# A helical minibinder against an anti-anti-sigma factor

The starting design is an 80-residue minibinder that rests its first and third helices against an anti-anti-sigma factor from Cellulomonadaceae.

Target: MLIADDVGEPVQTIALHSLEAQTSCALLILEWSIESAMSDEDVASGIAYRPHEDGSLVTLWGEVDAALRTEASEAMTFLVGRHGPVVIDVERVSFIDSAGIAFVLQVYMIGREAGQPVTLRNPTREFEDMLAIIGMDGEIEITRGVTAA

Starting binder: NKERLIEALRKLMRKFGDSLDDKGIEPNREDVESMSRFARDFENEPSESIPAINDIVYDIIFDFVDLIFERARERRERRQ

The two are predicted to dock like this:
């Protein structure tokens, strides 16, 4: 029985190094994606999605209009793939028009169709007045909270 | 599923119509034409990706919301 001290580098060792490098790149891409999503909240106006408890949080802030169409579409893509309660946080909205209201109604419609609770968090009086104009006053549950302020 | 989204959108449009009725605003020709455009747009969009369907739904909701706000603004301006 021959015991060989000279062992060439096995193909398995090379594959493990390659897999570890690919895994590390995937983790870096994931961390970069997370940091990019967080940096979106540093802009003056926006729409951002994140998971929240067993559901979804959609945050709107600043001037919410047609310029945020891409952000709205991205948020909707994440939203339709998730179950559980949906919270729409509008505390930091300074201006909103038909484009912004339409997005909020789309979120409400999708959540209601899926049987998901939908709540509107910290709306301004002006925001509520706009909902009343289109007949949606009292249709979306409103929450207000010191921790959400 | 497109059929479920159509029904959900119809329910939302019905709520808009009820709000107009409560305010004494009867549907006019533009309102009827907007509802007709909605039906044509959805019928003429065969199998589409979920993002494309969401964009069509958004556009329909936007058109109706924008119409209601324009009509409400016009009424306020007439009274002032």

Helix 1 lays A8, L9 and L12 against the target's M109, with salt bridges from R4 and K15 to the target's E113 and E139. Helix 3 runs along the target helix that begins near S98, and its I68 and F69 reach the target's I133 and I134.

All structures and binding changes here are computed, and none has been confirmed by measurement. Each step makes several swaps in the parent, the best binder so far, so its outcome belongs to the whole group.

## Helix 3 and the middle of the site

Step 1 makes I50L, V57I and Y58H. Put simply, the binder is predicted to stick more tightly. L50 settles against the target's V80, which I50 only grazed, and the larger I57 reaches the target's Q106 as well as M109. H58 keeps the tyrosine's contacts with the target's A99 and A102 but gives up R69 and F103. Closer hydrophobic packing may explain the gain, and this becomes the parent.

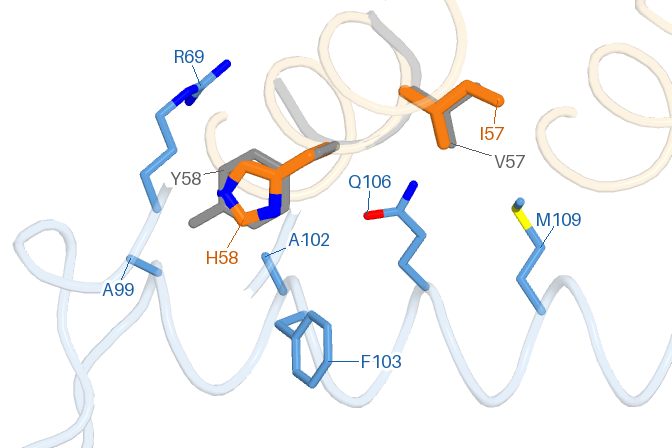
Y58H and V57I near the target's A99, A102, Q106 and M109, with old side chains gray, new ones orange and target residues blue. Throughout, dashed lines are the polar contacts of just the one model drawn; the description keeps to bonds found in a majority of the models.

Step 2 tries P46G, N54A and D66K, and predicted affinity falls sharply. A54 keeps its backbone hydrogen bond to the target's Q106 but leaves M76, while K66 loses the aspartate's hydrogen bond to the target's S98. Position 46 has no lasting target contact either way, though glycine could loosen that loop. The parent stays.

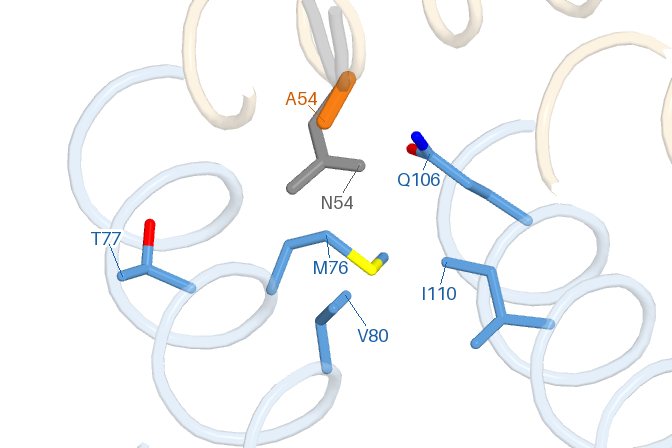
N54A beside the target's M76, T77, V80 and Q106.

## Helix 1 and the target's loop around G135

With S19A, K23R and I61A in step 3, the modelled complex looks less stable than the parent's. Alanine lacks the hydroxyl that let S19 bond to the target's backbone at I134 and G135. R23 shifts a backbone bond from the target's A132 to I133. A61 still touches the target's A102 but falls short of L105 and Q106, probably leaving a gap. The swaps are dropped.

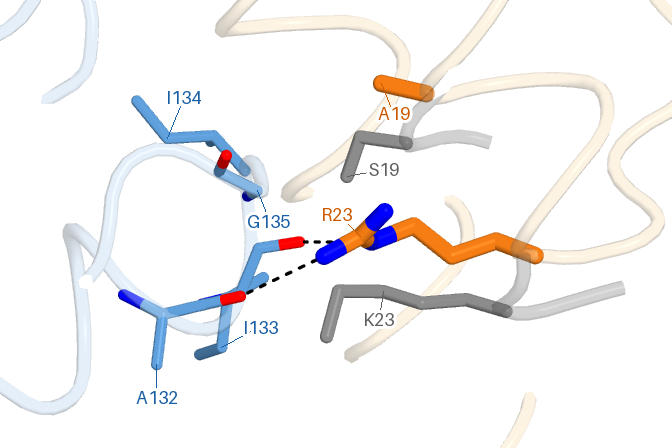
K23R and S19A along the target's A132, I133, I134 and G135.

Step 4 brings K15Q, S19N and F62S, and the binder is expected to hold on more tightly. Q15 trades a salt bridge with the target's E139 for hydrogen bonds to Y108, R112 and E139. N19 bonds to that same glutamate and to the target's G135 backbone. Amides both donate and accept hydrogen bonds, which plausibly suits this mix of charges.

S62 gives up most of the phenylalanine's packing on the target's S98 and A99. Elsewhere, L12, L20 and K23 pick up the target's Y108, I134 and D137, respectively. This design takes over as the parent.

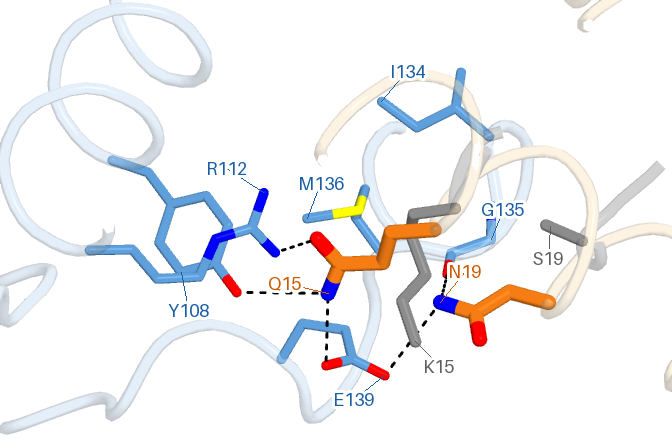
K15Q and S19N with the target's Y108, R112, G135 and E139.

## Along the target helix from S98 to E113

Step 5 combines R4L, N54A and I61V, which greatly weakens predicted affinity. L4 touches the target's E113 and A114 but cannot form arginine's salt bridge, and the binder's E7 now sits near E113, acid against acid. V61 no longer reaches the target's Q106. A54 keeps the asparagine's contacts this time, so the other changes look like likelier causes. The parent is kept.

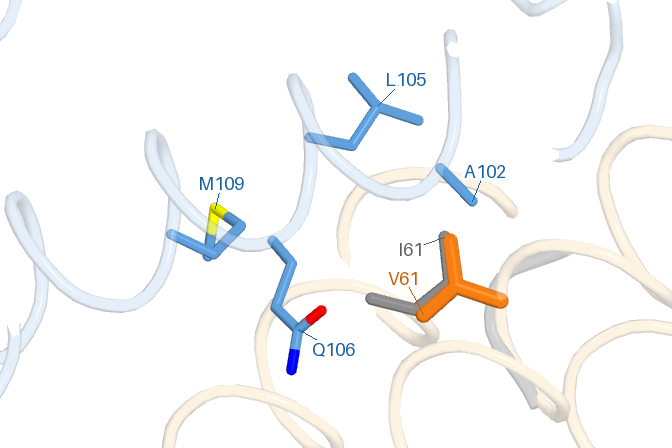
I61V facing the target's A102, L105, Q106 and M109.

Carrying A8K, N19G and V65I, the step 6 complex is computed to be far less stable. G19 loses the hydrogen bonds to the target's G135 and E139, and glycine tends to weaken a helix. I65 exchanges the target's I134 for A102. K8 touches the same residues as alanine, but its bulk may be why L9 and L12 lose the target's M109 and Y108. None is retained.

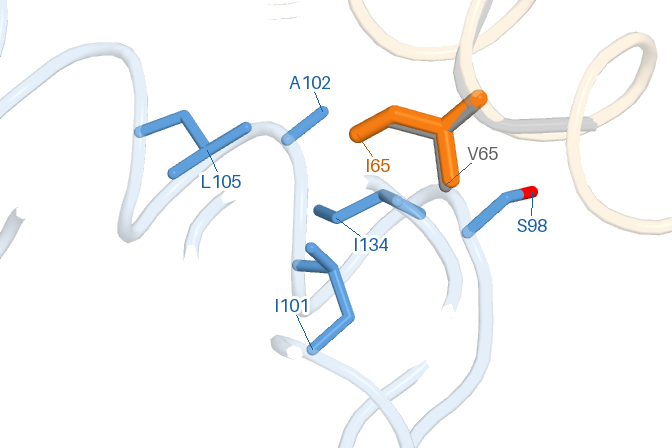
V65I among the target's S98, I101, A102 and I134.

## The patch around the target's I133 and I134

Step 7 introduces L9F, L20K and I25V, and the binder is predicted to stick less tightly. F9 meets the target's M109 as leucine did. K20, however, abandons the target's I134, a greasy partner with little to offer a charge, and V25 loses a faint touch on the target's I133. The parent stands.

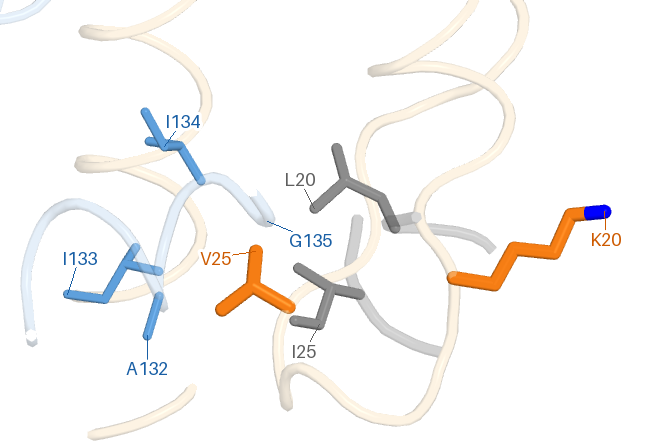
L20K and I25V near the target's I133 and I134.

In step 8, L12E, K23E and I57V lower expected affinity by a wide margin. E12 gains a salt bridge with the target's R112 but loses Y108. E23 puts a negative charge beside the target's D137, turning attraction into likely repulsion. V57 lets go of the target's M109, as do A8 and L9. The new salt bridge apparently cannot cover these costs, and the variant is set aside.

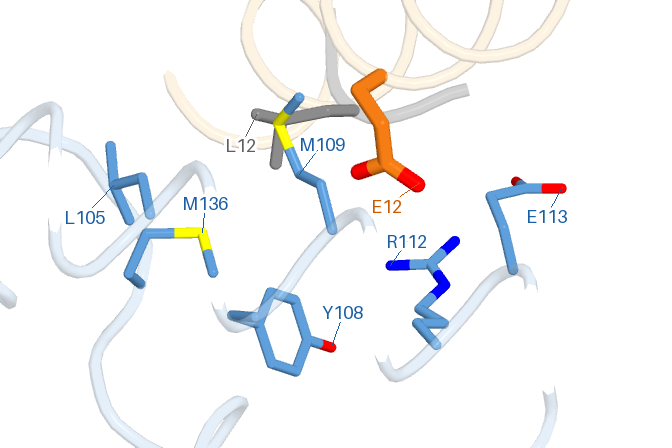
L12E beside the target's Y108, M109 and R112.

Step 9 makes K11F, L20H and K23R, and the modelled complex appears much less stable. F11 leans on the target's R112 in place of lysine's salt bridge with E113, while Q15 loses its bonds to the target's Y108 and R112. H20, like K20, comes away from the target's I134. R23 preserves the bridge to the target's D137 and adds a backbone bond to A132, so it seems the least likely culprit. The parent is unchanged.

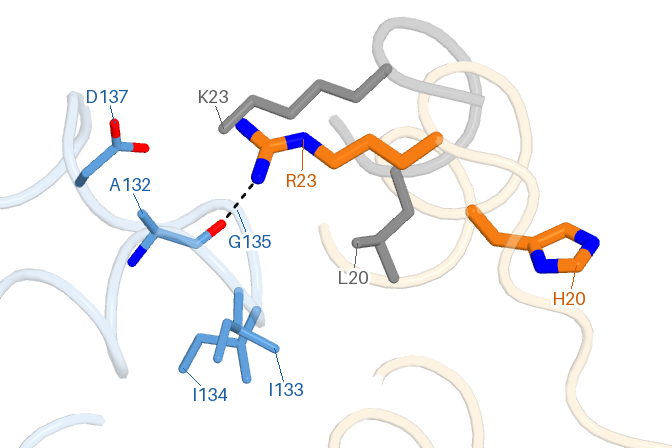
K23R and L20H near the target's A132, I134 and D137.

Step 10 tries L5F, L12Q and F69Y. The prediction is for much looser binding, though the variant's placement is too uncertain to read contacts from. In the parent, L5 only brushes the target, L12 lies on the target's Y108 and M109, and F69 nestles against the target's M130, I133 and I134. Adding polar groups at the latter two positions could be costly, but that is conjecture. The swaps are discarded.

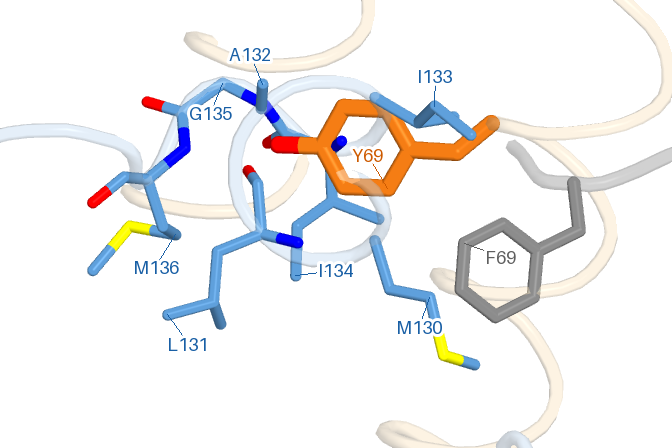
F69Y near the target's M130, I133 and I134, with the variant laid onto the parent's pose.

Step 11 uses K11A, F16Y and L50T, and predicted affinity drops steeply. A11 forfeits the salt bridge to the target's E113, and T50 loses the target's V80. F16 sat among the target's L105, I134 and M136, whereas Y16 only skims I134, perhaps because its hydroxyl fits poorly in such a nonpolar spot. The parent remains.

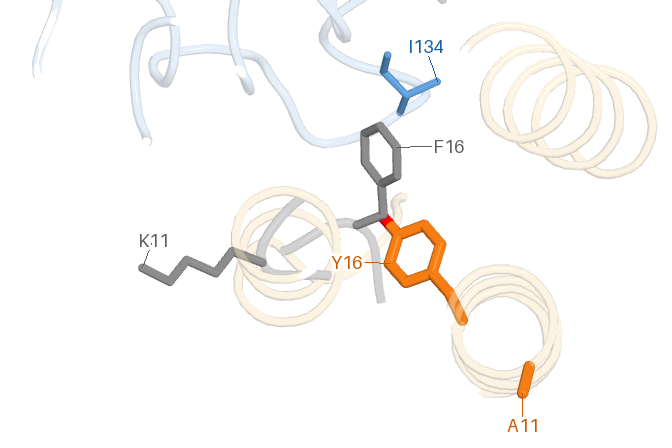
F16Y and K11A with the target's I134, the old binder laid onto the new pose.

## Binder position 58 and its neighbors

With N54A, H58F and I61A in step 12, the computed complex is less stable. F58 spreads toward the target's A66, R69 and A72, but cannot make histidine's hydrogen bond to the A99 backbone. A54 gains the target's S73 and loses its bond to Q106, while A61 withdraws from the target's A102 and L105. Wider contact at the edge may not replace central packing. Nothing carries forward.

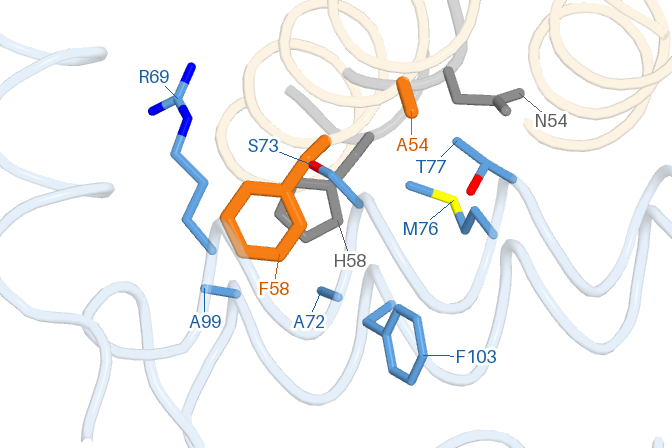
H58F and N54A near the target's R69, S73, M76, A99 and F103.

Step 13 makes H58L, V65Q and F69M, and the binder is expected to grip far less tightly. L58 loses the target's A99, hydrogen bond included. Q65 bonds to the target's S98 backbone but brings a polar group among I101, L105 and I134. M69 no longer covers the target's I133 and I134, and I68 also slips off I133, probably exposing that hydrophobic patch. The parent holds.

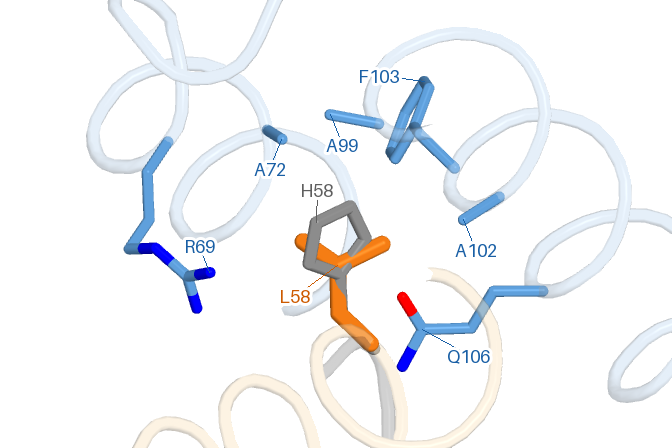
H58L beside the target's A99, A102 and F103.

In step 14, I57N, H58T and D66H strongly reduce predicted affinity. N57 hardly reaches the target's Q106 and M109, and H66 keeps only slight contact with the target's S98. T58 bonds to the target's Q106 but vacates A99, A102 and F103. Even with fresh hydrogen bonds from S62, the lost packing seems to matter more. These swaps are left behind.

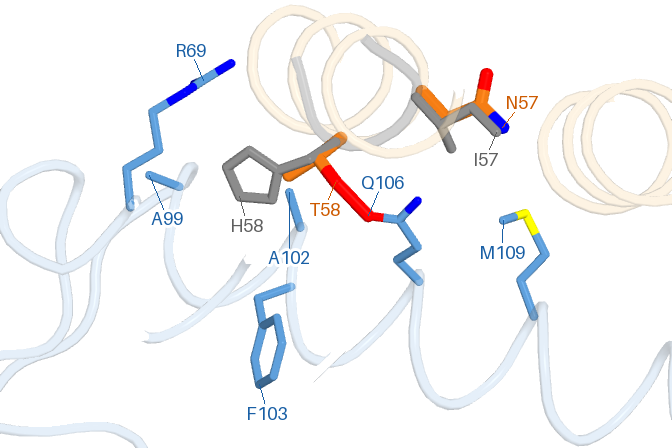
H58T and I57N near the target's A99, F103, Q106 and M109.

## Helix 1 across the target's Y108 and M109

Carrying K11D, L12N and I61V, the step 15 complex is modelled as far less stable. The binder shifts position, which makes individual effects hard to separate. D11 cannot pair with the target's E113 as lysine did. N12 bonds to the target's R112 but leaves Y108, and V61 exchanges the target's Q106 for M109. The parent is retained.

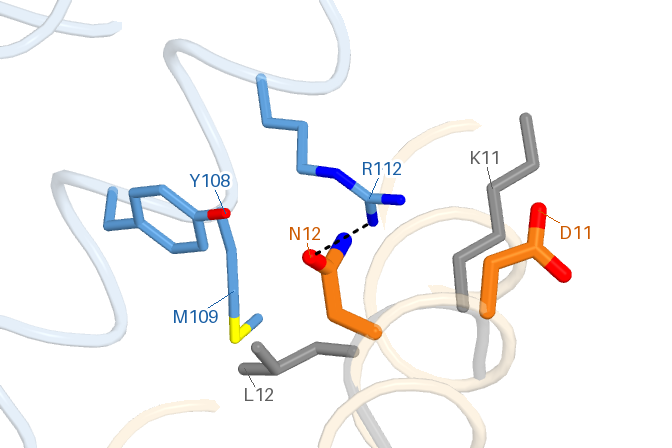
L12N and K11D near the target's Y108, M109 and R112, with the old binder laid onto the new pose.

Step 16 shortens side chains with L12A, Q15G and K23N, and predicted binding is much looser. A12 reaches the target's M109 but not Y108. G15 loses all of glutamine's contacts, and N23 drops the salt bridge to the target's D137. N19 and L20 lose contacts too, suggesting that this stretch of helix works as a unit. The variant is dropped.

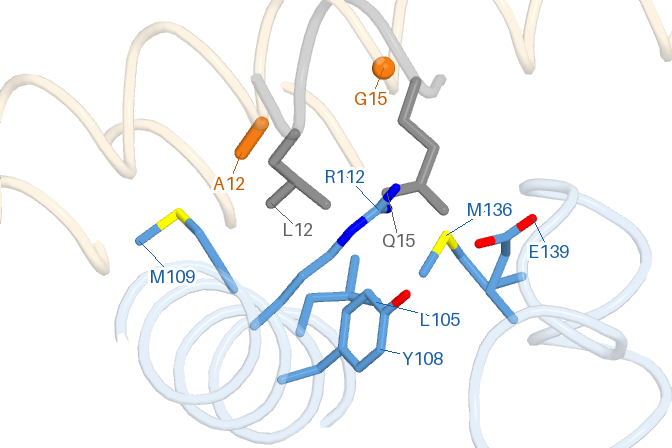
L12A and Q15G facing the target's Y108, M109, R112 and E139.

Step 17 combines R4L, L9A and H58F, which weakens expected affinity. A9 still touches the target's M109. L4 gives up the salt bridge to the target's E113, and F58 gains the target's R69 but loses the A99 backbone bond. L12 and Q15 also lose the target's Y108, so the cost may be spread over both helices. The parent stays.

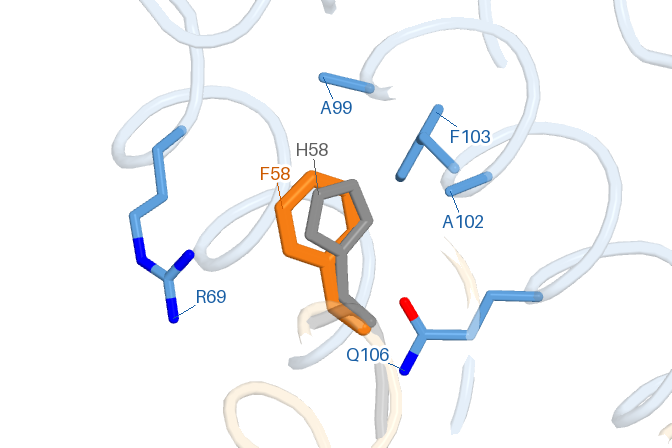
H58F among the target's R69, A99, A102 and F103.

## What this target wants

The best design is the one from step 4, carrying K15Q, S19N, I50L, V57I, Y58H and F62S. It is predicted to bind better than the start, with a confidently modelled interface.

Final binder: NKERLIEALRKLMRQFGDNLDDKGIEPNREDVESMSRFARDFENEPSESLPAINDIIHDIISDFVDLIFERARERRERRQ

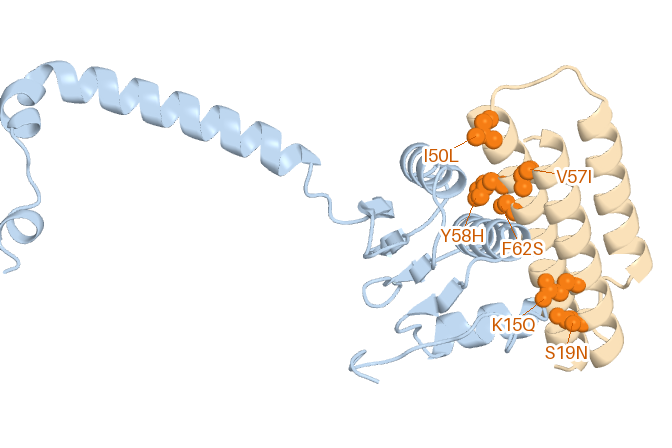
The final complex, with the target pale blue, the binder pale orange and side chains that differ from the start as orange spheres.

No swap was tested alone, so these preferences are inferences. The predictions favor a hydrophobic center: binder L12, I57 and I61 on the target's stretch from A102 to M109, and F16, L20, V65, I68 and F69 around the target's I134. L50 covers the target's V80. At 58 they favor histidine, which both packs and bonds to the target's A99 backbone.

Around that center, they favor amides at binder positions 15 and 19 for the target's Y108, R112, G135 and E139, and positive charges at 4, 11 and 23 facing the target's E113 and D137. Position 62 can do without a large ring.

The predictions argue against shrinking I61, adding polar groups to the hydrophobic center, placing glycine in helix 1 and setting acids opposite the target's acids. Above all, they favor keeping L12, since every variant that replaces it is predicted to bind far more weakly, even those that gain a salt bridge or hydrogen bond.